# Fitting a nanobody to a sigma factor

A tryptophan at the end of a helix, with nonpolar side chains nearby and charged ones farther out, is the landmark of this binding site. The target is a sigma-70 family RNA polymerase sigma factor from Actinomycetes, and the binder is a nanobody. However plausible they look, all structures and binding effects here are computed, not measured.

Target sequence: MPHEAPGEAPDDERRFTAIYDDCRQRVWAYAAARAGRQIADEVVSETFAVAWRRLRDVPDPPLPWLLGVARNVLRENHRAERRREAFAQELRRWTAESAGGITGDIAGDIADDVAERHAMLRALGALPEADREVLILVAWQGLTPRDAARVLGCSSAALRVRLHRARRRLRRAADDPPSDEAPARRAAQRPPVQIISEELS

Starting nanobody: QVQLQESGGGLVQAGGSLRLSCAASGSSVNQYIMGWYRQAPGKQRELVAVILMILTRYADSVKGRFTISRDNAKNTVYLQMDSLRPEDTAVYYCNAVDIPDLSLEYWGQGTQVTVSS

Structure prediction before any mutation:
Amino acid sequence: MPHEAPGEAPDDERRFTAIYDDCRQRVWAYAAARAGRQIADEVVSETFAVAWRRLRDVPDPPLPWLLGVARNVLRENHRAERRREAFAQELRRWTAESAGGITGDIAGDIADDVAERHAMLRALGALPEADREVLILVAWQGLTPRDAARVLGCSSAALRVRLHRARRRLRRAADDPPSDEAPARRAAQRPPVQIISEELS
Amino acid sequence: QVQLQESGGGLVQAGGSLRLSCAASGSSVNQYIMGWYRQAPGKQRELVAVILMILTRYADSVKGRFTISRDNAKNTVYLQMDSLRPEDTAVYYCNAVDIPDLSLEYWGQGTQVTVSS
């Protein structure tokens, strides 16, 4: 389809480009936090395709509207089980990268930093998807409760209740790690690398 | 792509308080694991505090005395330091770790905190 001729829609292209440049990374981060990087690329593409088709419907500021579209794209095109598995894969990737290859073992303070970041990421991963979603919108994206409620299709009062619940659950998950024992305690369970030291004398 | 600038350091008597600020530009602090580190002369850099969303973690040596916080409107992370001790003397650095690529870390230039007895 045309189509707008180049001279006929220069304001539309400039406005769309401004919205894209300002918001693409935020939309991507939202989708990645919900469902992992692989799904996030697709969600960004679909979200901005919708924004282009409905450019006159995009409000100022555009971000809450765009996140609402991204949320619908996630729900319609990516089943909850698939989103959970994709997010779990990202947590495993983050954990593997943070555990560092052996190059990170030189500084004990760096190892403590890694363990603290792991605990925070695991706590986030342990939340139900609905609780994680509310925290991503308000705490990570910085939306007001009103704008987050608009994205979720609920009242501001309901959003505040959900936010309070999600914050409590996140704190509990961070204080009482799920599944395995505390990572620090488990570090001693593997045999150490054998060190060849002594010979004669 | 974030640039970090610390401020608020200085000389303070033991028992006193300081608030450090880390102003960010280029990206929102919300998108990172933000942290404060410190390095005393002749010692290795050590973690002081980290914040991700509403979660905070602290080194045992500062727990109960220091508080990390974030102001999204100012794109700034703070470290409130109370009940300061001479052993808190160090250069304090702000740090941002990218999510989802945890290998990307960004550092400020540091601000000196000196606690006199």

Numbering runs sequentially along each chain, not by an antibody scheme. At the start, all three binding loops (CDR1, CDR2 and CDR3) reach the landmark, target W140. Each step edits the nanobody and is compared with the reference, the best design so far.

## CDR2 and neighboring CDR1

Problem 1. What follows from L55->Y in CDR2?

Solution. Predicted affinity falls, so leucine stays. L55 lies against target M120, L170 and A174, whereas the tyrosine variant cannot be placed reliably. A bulky ring with a polar tip may fit this nonpolar patch poorly.

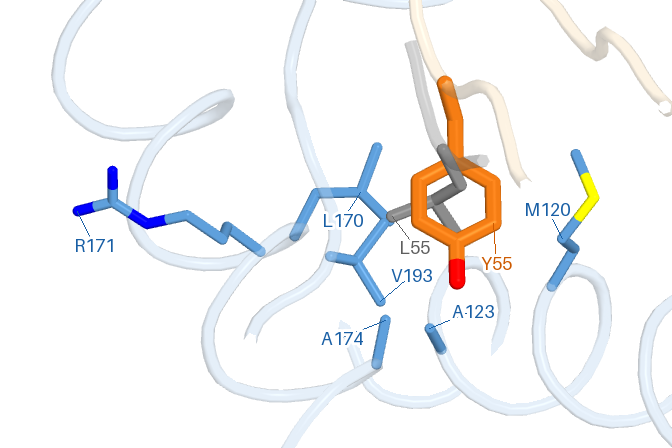
L55->Y near target M120, L170 and A174, with the old side chain gray, the new one orange and target residues blue. In every panel, a dashed line is a polar contact in that particular model; a bond that most other predictions lack is treated as absent in the text.

Problem 2. How does the nanobody fare with I33->L in CDR1 and L52->G in CDR2?

Solution. It is predicted to bind more weakly, and neither edit is kept. In the reference, I33 meets target R117 and L52 meets target M120. The variant has no dependable modelled position. Glycine removes a nonpolar side chain and leucine moves a branch point, so either could be responsible.

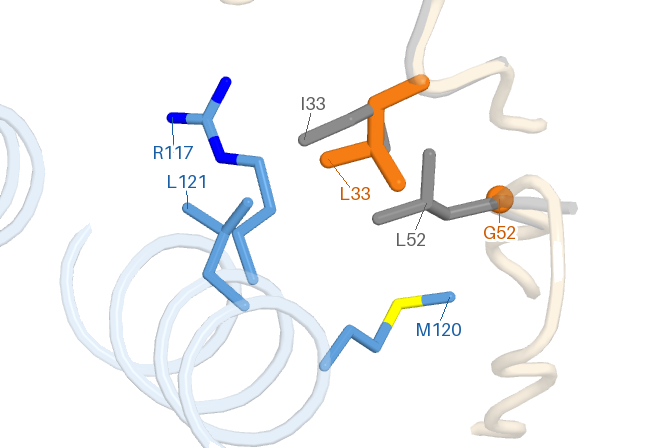
I33->L and L52->G laid onto the reference pose, beside target R117, M120 and L121.

Problem 3. What does R57->N do in CDR2?

Solution. The edit is predicted to diminish binding and is dropped. R57 forms a salt bridge with target E116 and rests against target M120. Short, neutral asparagine probably cannot do both jobs, though the variant's placement is too uncertain to confirm this.

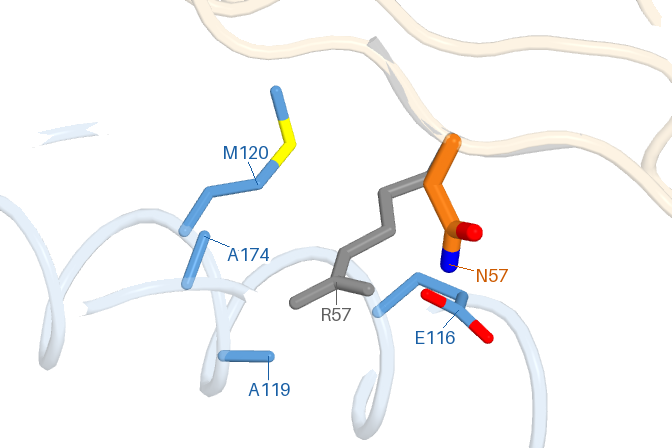
R57->N laid onto the reference pose, near target E116 and M120.

Problem 4. Suppose Q31->M in CDR1 comes with L52->F in CDR2. What happens?

Solution. Predicted affinity rises sharply, and both edits enter the reference. M31 keeps glutamine's contact with target R26, adds target W140 and Q141, and makes a backbone hydrogen bond to W140. F52 retains target M120 and extends to L124. Both side chains plausibly bury more nonpolar surface, but the credit cannot be divided.

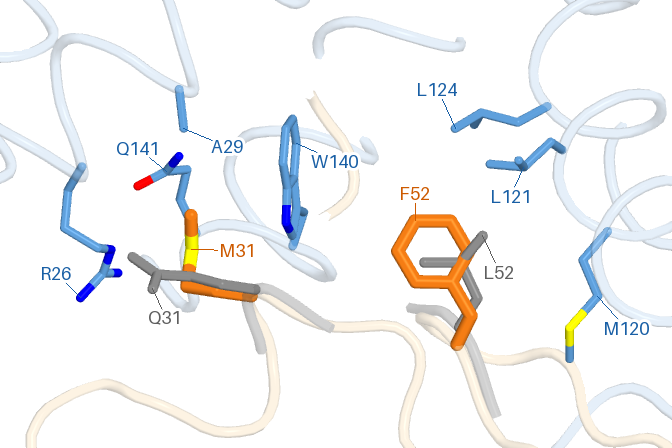
Q31->M and L52->F among target R26, M120, L124, W140 and Q141.

Problem 5. How does I54->F in CDR2 compare with this reference?

Solution. It is predicted to boost binding and is carried forward. Isoleucine touches target R167 and L170, while phenylalanine reaches target L135, A139 and L163 as well as R167. The ring appears to fill a nonpolar space between helices more completely.

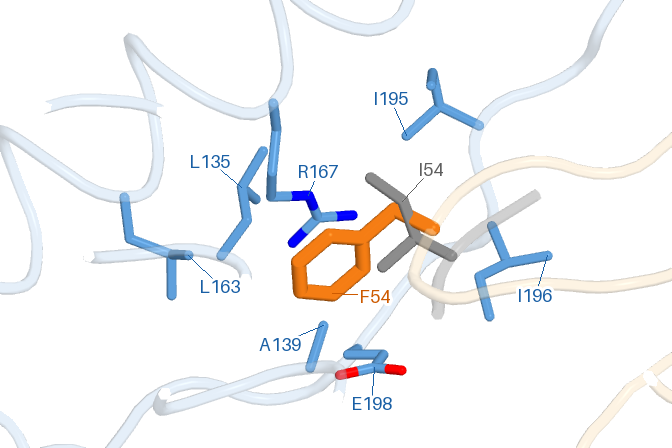
I54->F with target L135, A139, L163 and R167.

## Around target R117 and M120

Problem 6. What is the effect of I33->L alone?

Solution. Predicted affinity is much lower, so isoleucine remains. I33 spans target R117 and L121, but leucine holds only R117. Other contacts rearrange: binder F52 gains target W140, for example, while binder N30 loses its hydrogen bond to the W140 backbone. Since the two isomers are equal in size, the position of the branch seems to matter.

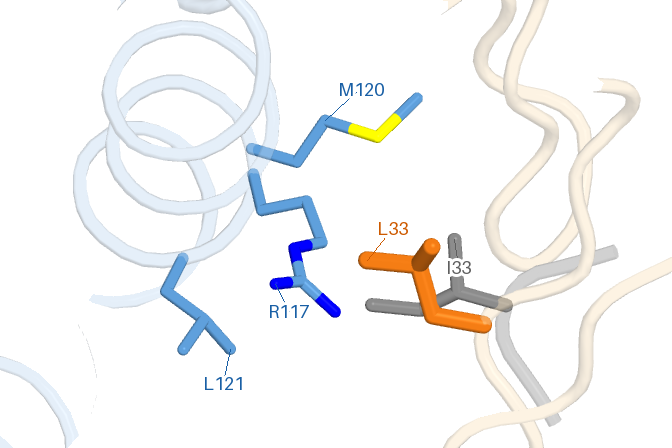
I33->L beside target R117, M120 and L121.

Problem 7. In CDR3, what comes of V97->I?

Solution. The variant is predicted to bind more weakly and is set aside. Valine and isoleucine both lean on target R117, so the contacts do not explain why one extra carbon is unfavorable.

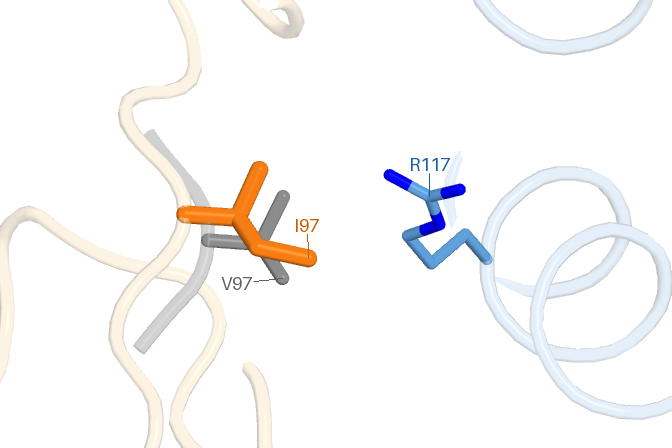
V97->I next to target R117.

Problem 8. Where does I51->M in CDR2 leave the design?

Solution. Predicted affinity is about the same, and the reference keeps isoleucine. I51 only grazes target M120, while methionine meets I196 near the target's C-terminus. That new contact apparently brings little net benefit.

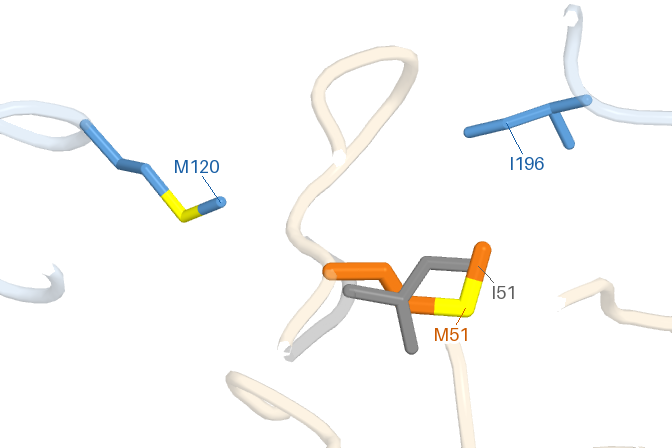
I51->M with target M120 and I196.

Problem 9. What results from L55->A in CDR2 plus S103->T in CDR3?

Solution. Predicted affinity falls, and both edits are discarded. Alanine still touches target M120 and L170 but no longer reaches A174. S103 has no consistent partner, and threonine merely brushes target E97. Reduced nonpolar coverage at binder position 55 is a plausible cause, though this step does not isolate it.

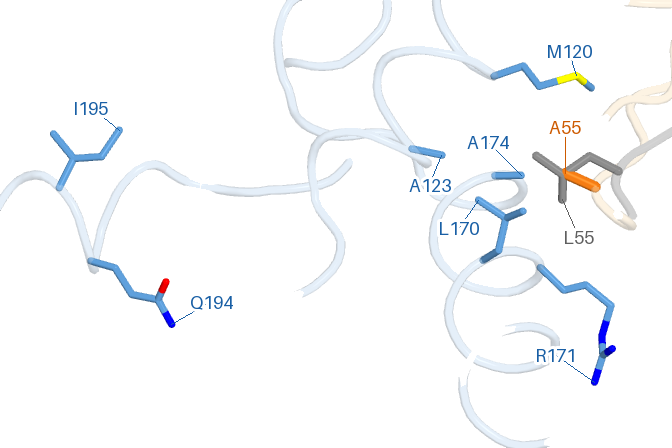
L55->A facing target M120, L170 and A174.

## CDR3 and the target's tryptophans

Problem 10. How do P100->L and D101->F together affect the design?

Solution. The pair is predicted to boost binding and joins the reference. Proline contacts target W28, with backbone hydrogen bonds to target R37 and R93. Leucine keeps the W28 and R37 interactions, loses the R93 bond and adds target A29, A32, W94 and W140. D101 sits near the similarly charged target E97, whereas phenylalanine lies against target W28 and R37. Broader nonpolar contact and relief of repulsion may both contribute.

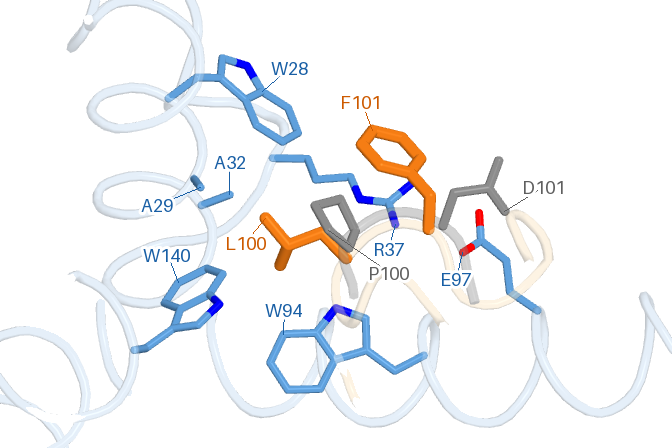
P100->L and D101->F among target W28, R37, W94, E97 and W140.

Problem 11. What about the adjacent edit L102->P?

Solution. Predicted binding is essentially unchanged, and leucine stays. L102 touches target W94, S98 and L121, while proline touches target W94 and E97. Binder L100 also loses target W94. Position 102 seems to tolerate some change of shape, perhaps because both side chains reach that tryptophan.

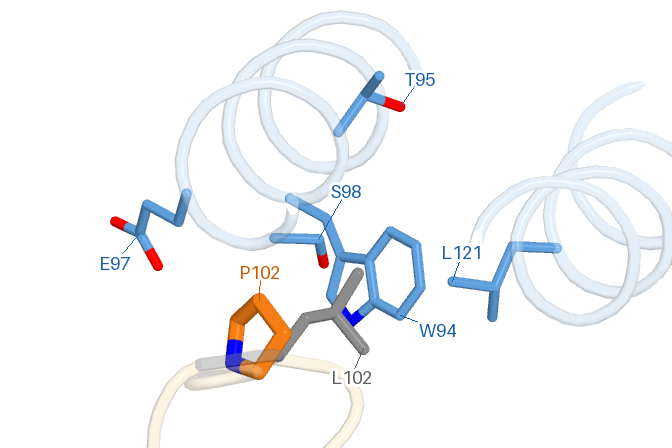
L102->P near target W94, E97, S98 and L121.

## Across the binding loops

Problem 12. What happens when CDR2 takes both I51->P and R57->F?

Solution. Predicted affinity falls steeply, leaving the reference unchanged. I51 has little contact with the target, but R57 pairs with target E116, lies along M120 and hydrogen-bonds to the A174 backbone. No trustworthy arrangement emerges for the variant. Phenylalanine cannot supply those polar interactions, and proline may distort the binder's strand.

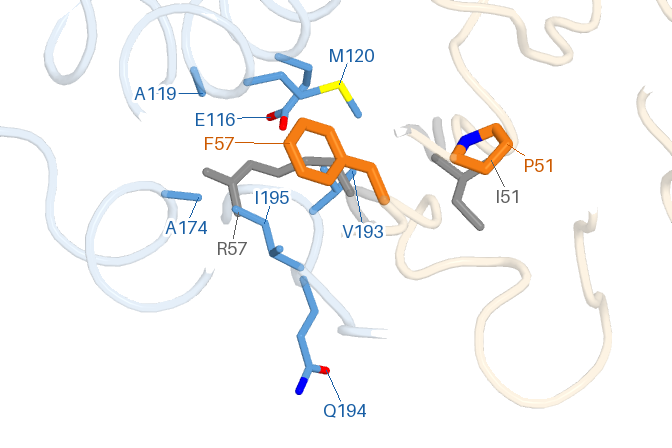
R57->F and I51->P with target E116, M120 and A174.

Problem 13. How does M31->A in CDR1 fare alongside F101->Y in CDR3?

Solution. This variant is predicted to bind more weakly and is not kept. M31 engages target R26 and W140, but alanine scarcely reaches W140 and lacks the backbone hydrogen bond. Tyrosine preserves phenylalanine's contacts with target W28 and R37. That points toward alanine as the cause, without excluding a cost from the added hydroxyl.

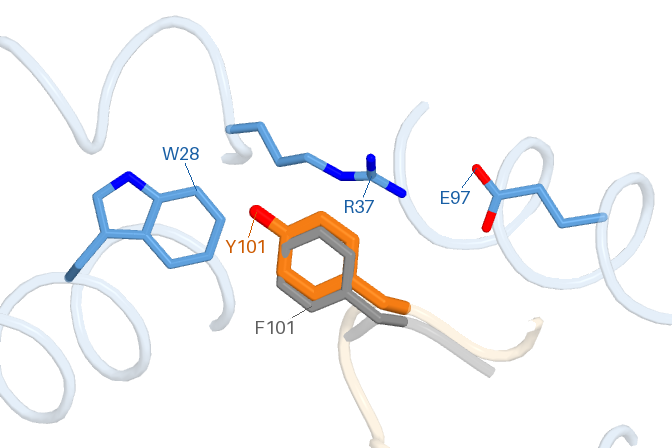
F101->Y beside target W28, R37 and E97.

Problem 14. What is expected when I33->L is paired with L102->E?

Solution. Predicted affinity is far lower, and neither edit survives. L33 again loses target L121, and binder N30 again loses its bond to target W140. Glutamate gives up L102's contacts with target W94, S98 and L121, only skimming target R37 and E97. Because I33->L alone is very costly in step 6, glutamate's share is unclear.

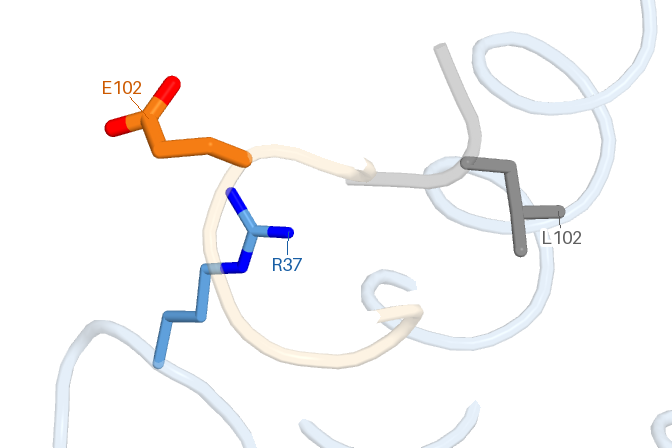
L102->E near target R37, with the reference binder laid onto the new pose.

Problem 15. In CDR1, what does S28->Y bring?

Solution. The nanobody is predicted to bind more tightly and becomes the reference. Serine hardly reaches target R26, whereas tyrosine settles against it, plausibly because an aromatic ring suits arginine's long chain and flat end. The pose also shifts: binder L100 trades target W94 for F87, and binder I99 loses its backbone bond to W94. The gain may therefore not be purely local.

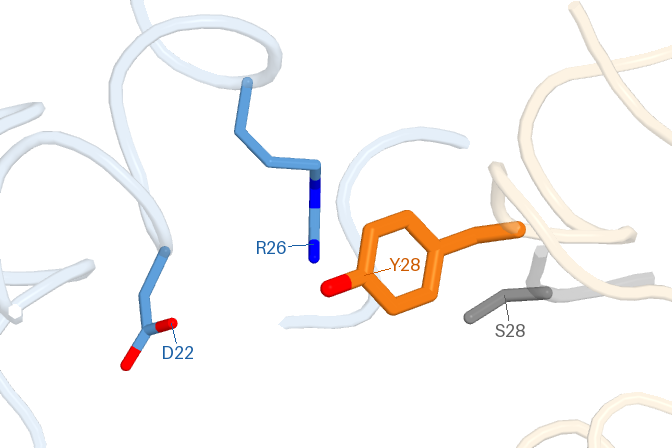
S28->Y with target D22 and R26.

Problem 16. What is the outcome of R57->K in CDR2 with I99->V in CDR3?

Solution. Together they are predicted to diminish binding, so both are dropped. In a shifted pose, lysine keeps the salt bridge to target E116 and gains target V193, but lacks arginine's bond to the A174 backbone. Valine retains target W140 while losing F87 and L121. Either loss could account for the result.

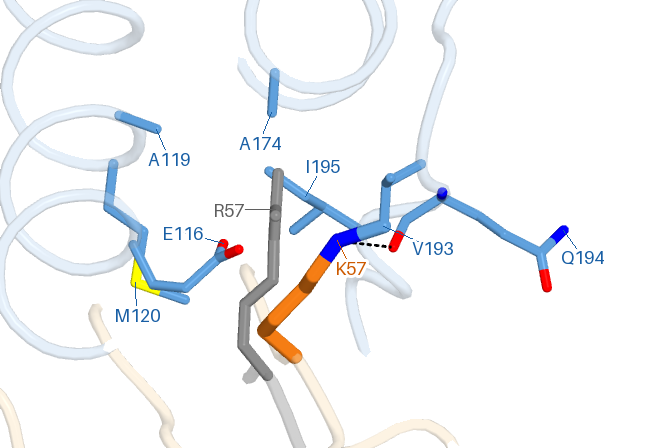
R57->K near target E116, M120, A174 and V193.

Problem 17. How does the design respond to D98->I in CDR3?

Solution. Predicted affinity drops sharply, and aspartate stays. D98 has no lasting target contact and isoleucine only brushes target W94, so direct contacts explain little. The binder shifts, however: its N30 loses the bond to target W140, and its E105 approaches the similarly charged target D113. Aspartate may help maintain the loop's shape.

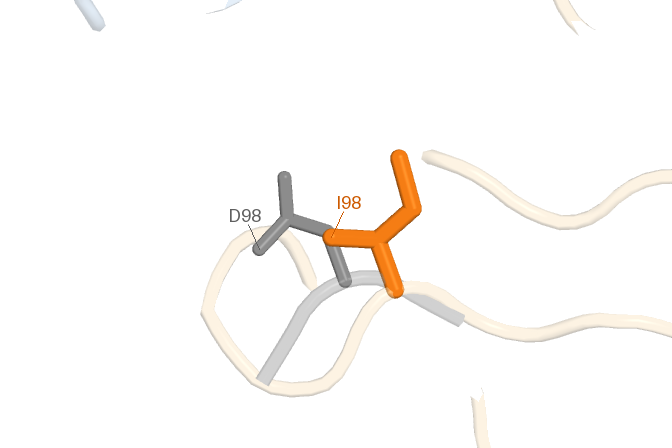
D98->I, with no target residue close enough to be drawn.

Problem 18. What does M31->I do in CDR1?

Solution. The variant is predicted to bind much more weakly, so methionine is retained. Isoleucine preserves the contact and backbone hydrogen bond with target W140 but loses target R26. A long, unbranched, nonpolar side chain seems best able to span both, which glutamine and alanine also fail to do.

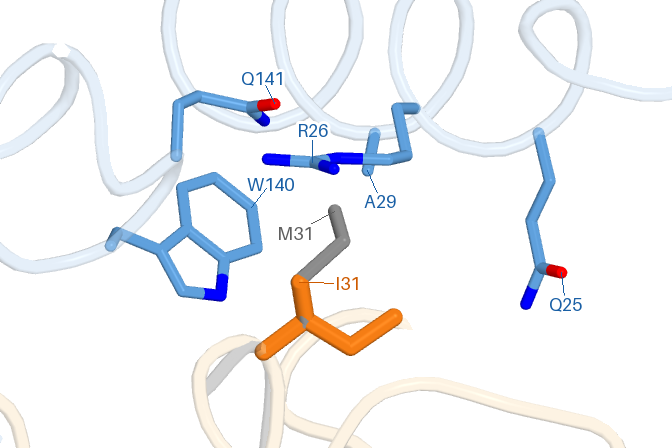
M31->I among target R26, A29, W140 and Q141.

## The whole interface

The best design is the reference from step 15, with predicted affinity far higher than at the start. It carries S28->Y, Q31->M, L52->F, I54->F, P100->L and D101->F.

Final nanobody: QVQLQESGGGLVQAGGSLRLSCAASGSYVNMYIMGWYRQAPGKQRELVAVIFMFLTRYADSVKGRFTISRDNAKNTVYLQMDSLRPEDTAVYYCNAVDILFLSLEYWGQGTQVTVSS

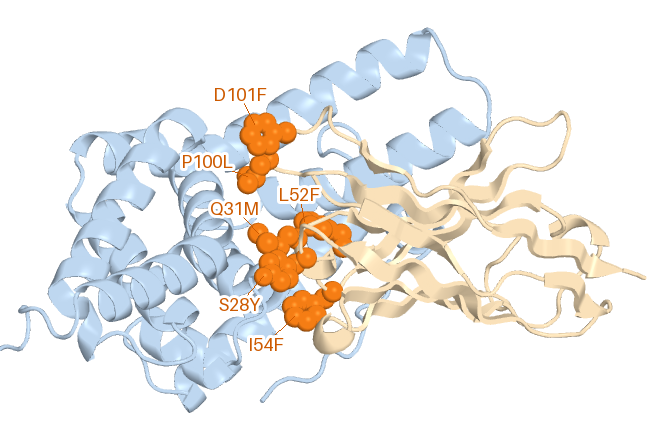
The whole final complex, with the target pale blue, the binder pale orange and side chains that differ from the start as orange spheres.

The predictions favor a closely fitted nonpolar surface around target W140, supplied by binder M31, M53, I99 and L100. In CDR1, they favor tyrosine at 28 and methionine at 31 against target R26, and isoleucine at 33 across target R117 and L121. In CDR2, they favor phenylalanine at 54 and leucine at 55 on the target's nonpolar helical surface. Binder F52 against target M120 and L124, and binder L100 and F101 against target W28, are also favored, though each arrives as part of a pair.

Polar contacts border this core. The predictions prefer arginine at binder position 57 opposite target E116. Binder Y37 bonds to target D113 and binder E105 pairs with target R117, although no step tests either.

The predictions argue against tyrosine at binder position 55, asparagine at 57 and isoleucine at 98, where aspartate matters despite having no steady partner. They also disfavor the seemingly mild M31->I, I33->L and V97->I, suggesting that this target needs side chains of a particular length and branching as well as nonpolar character.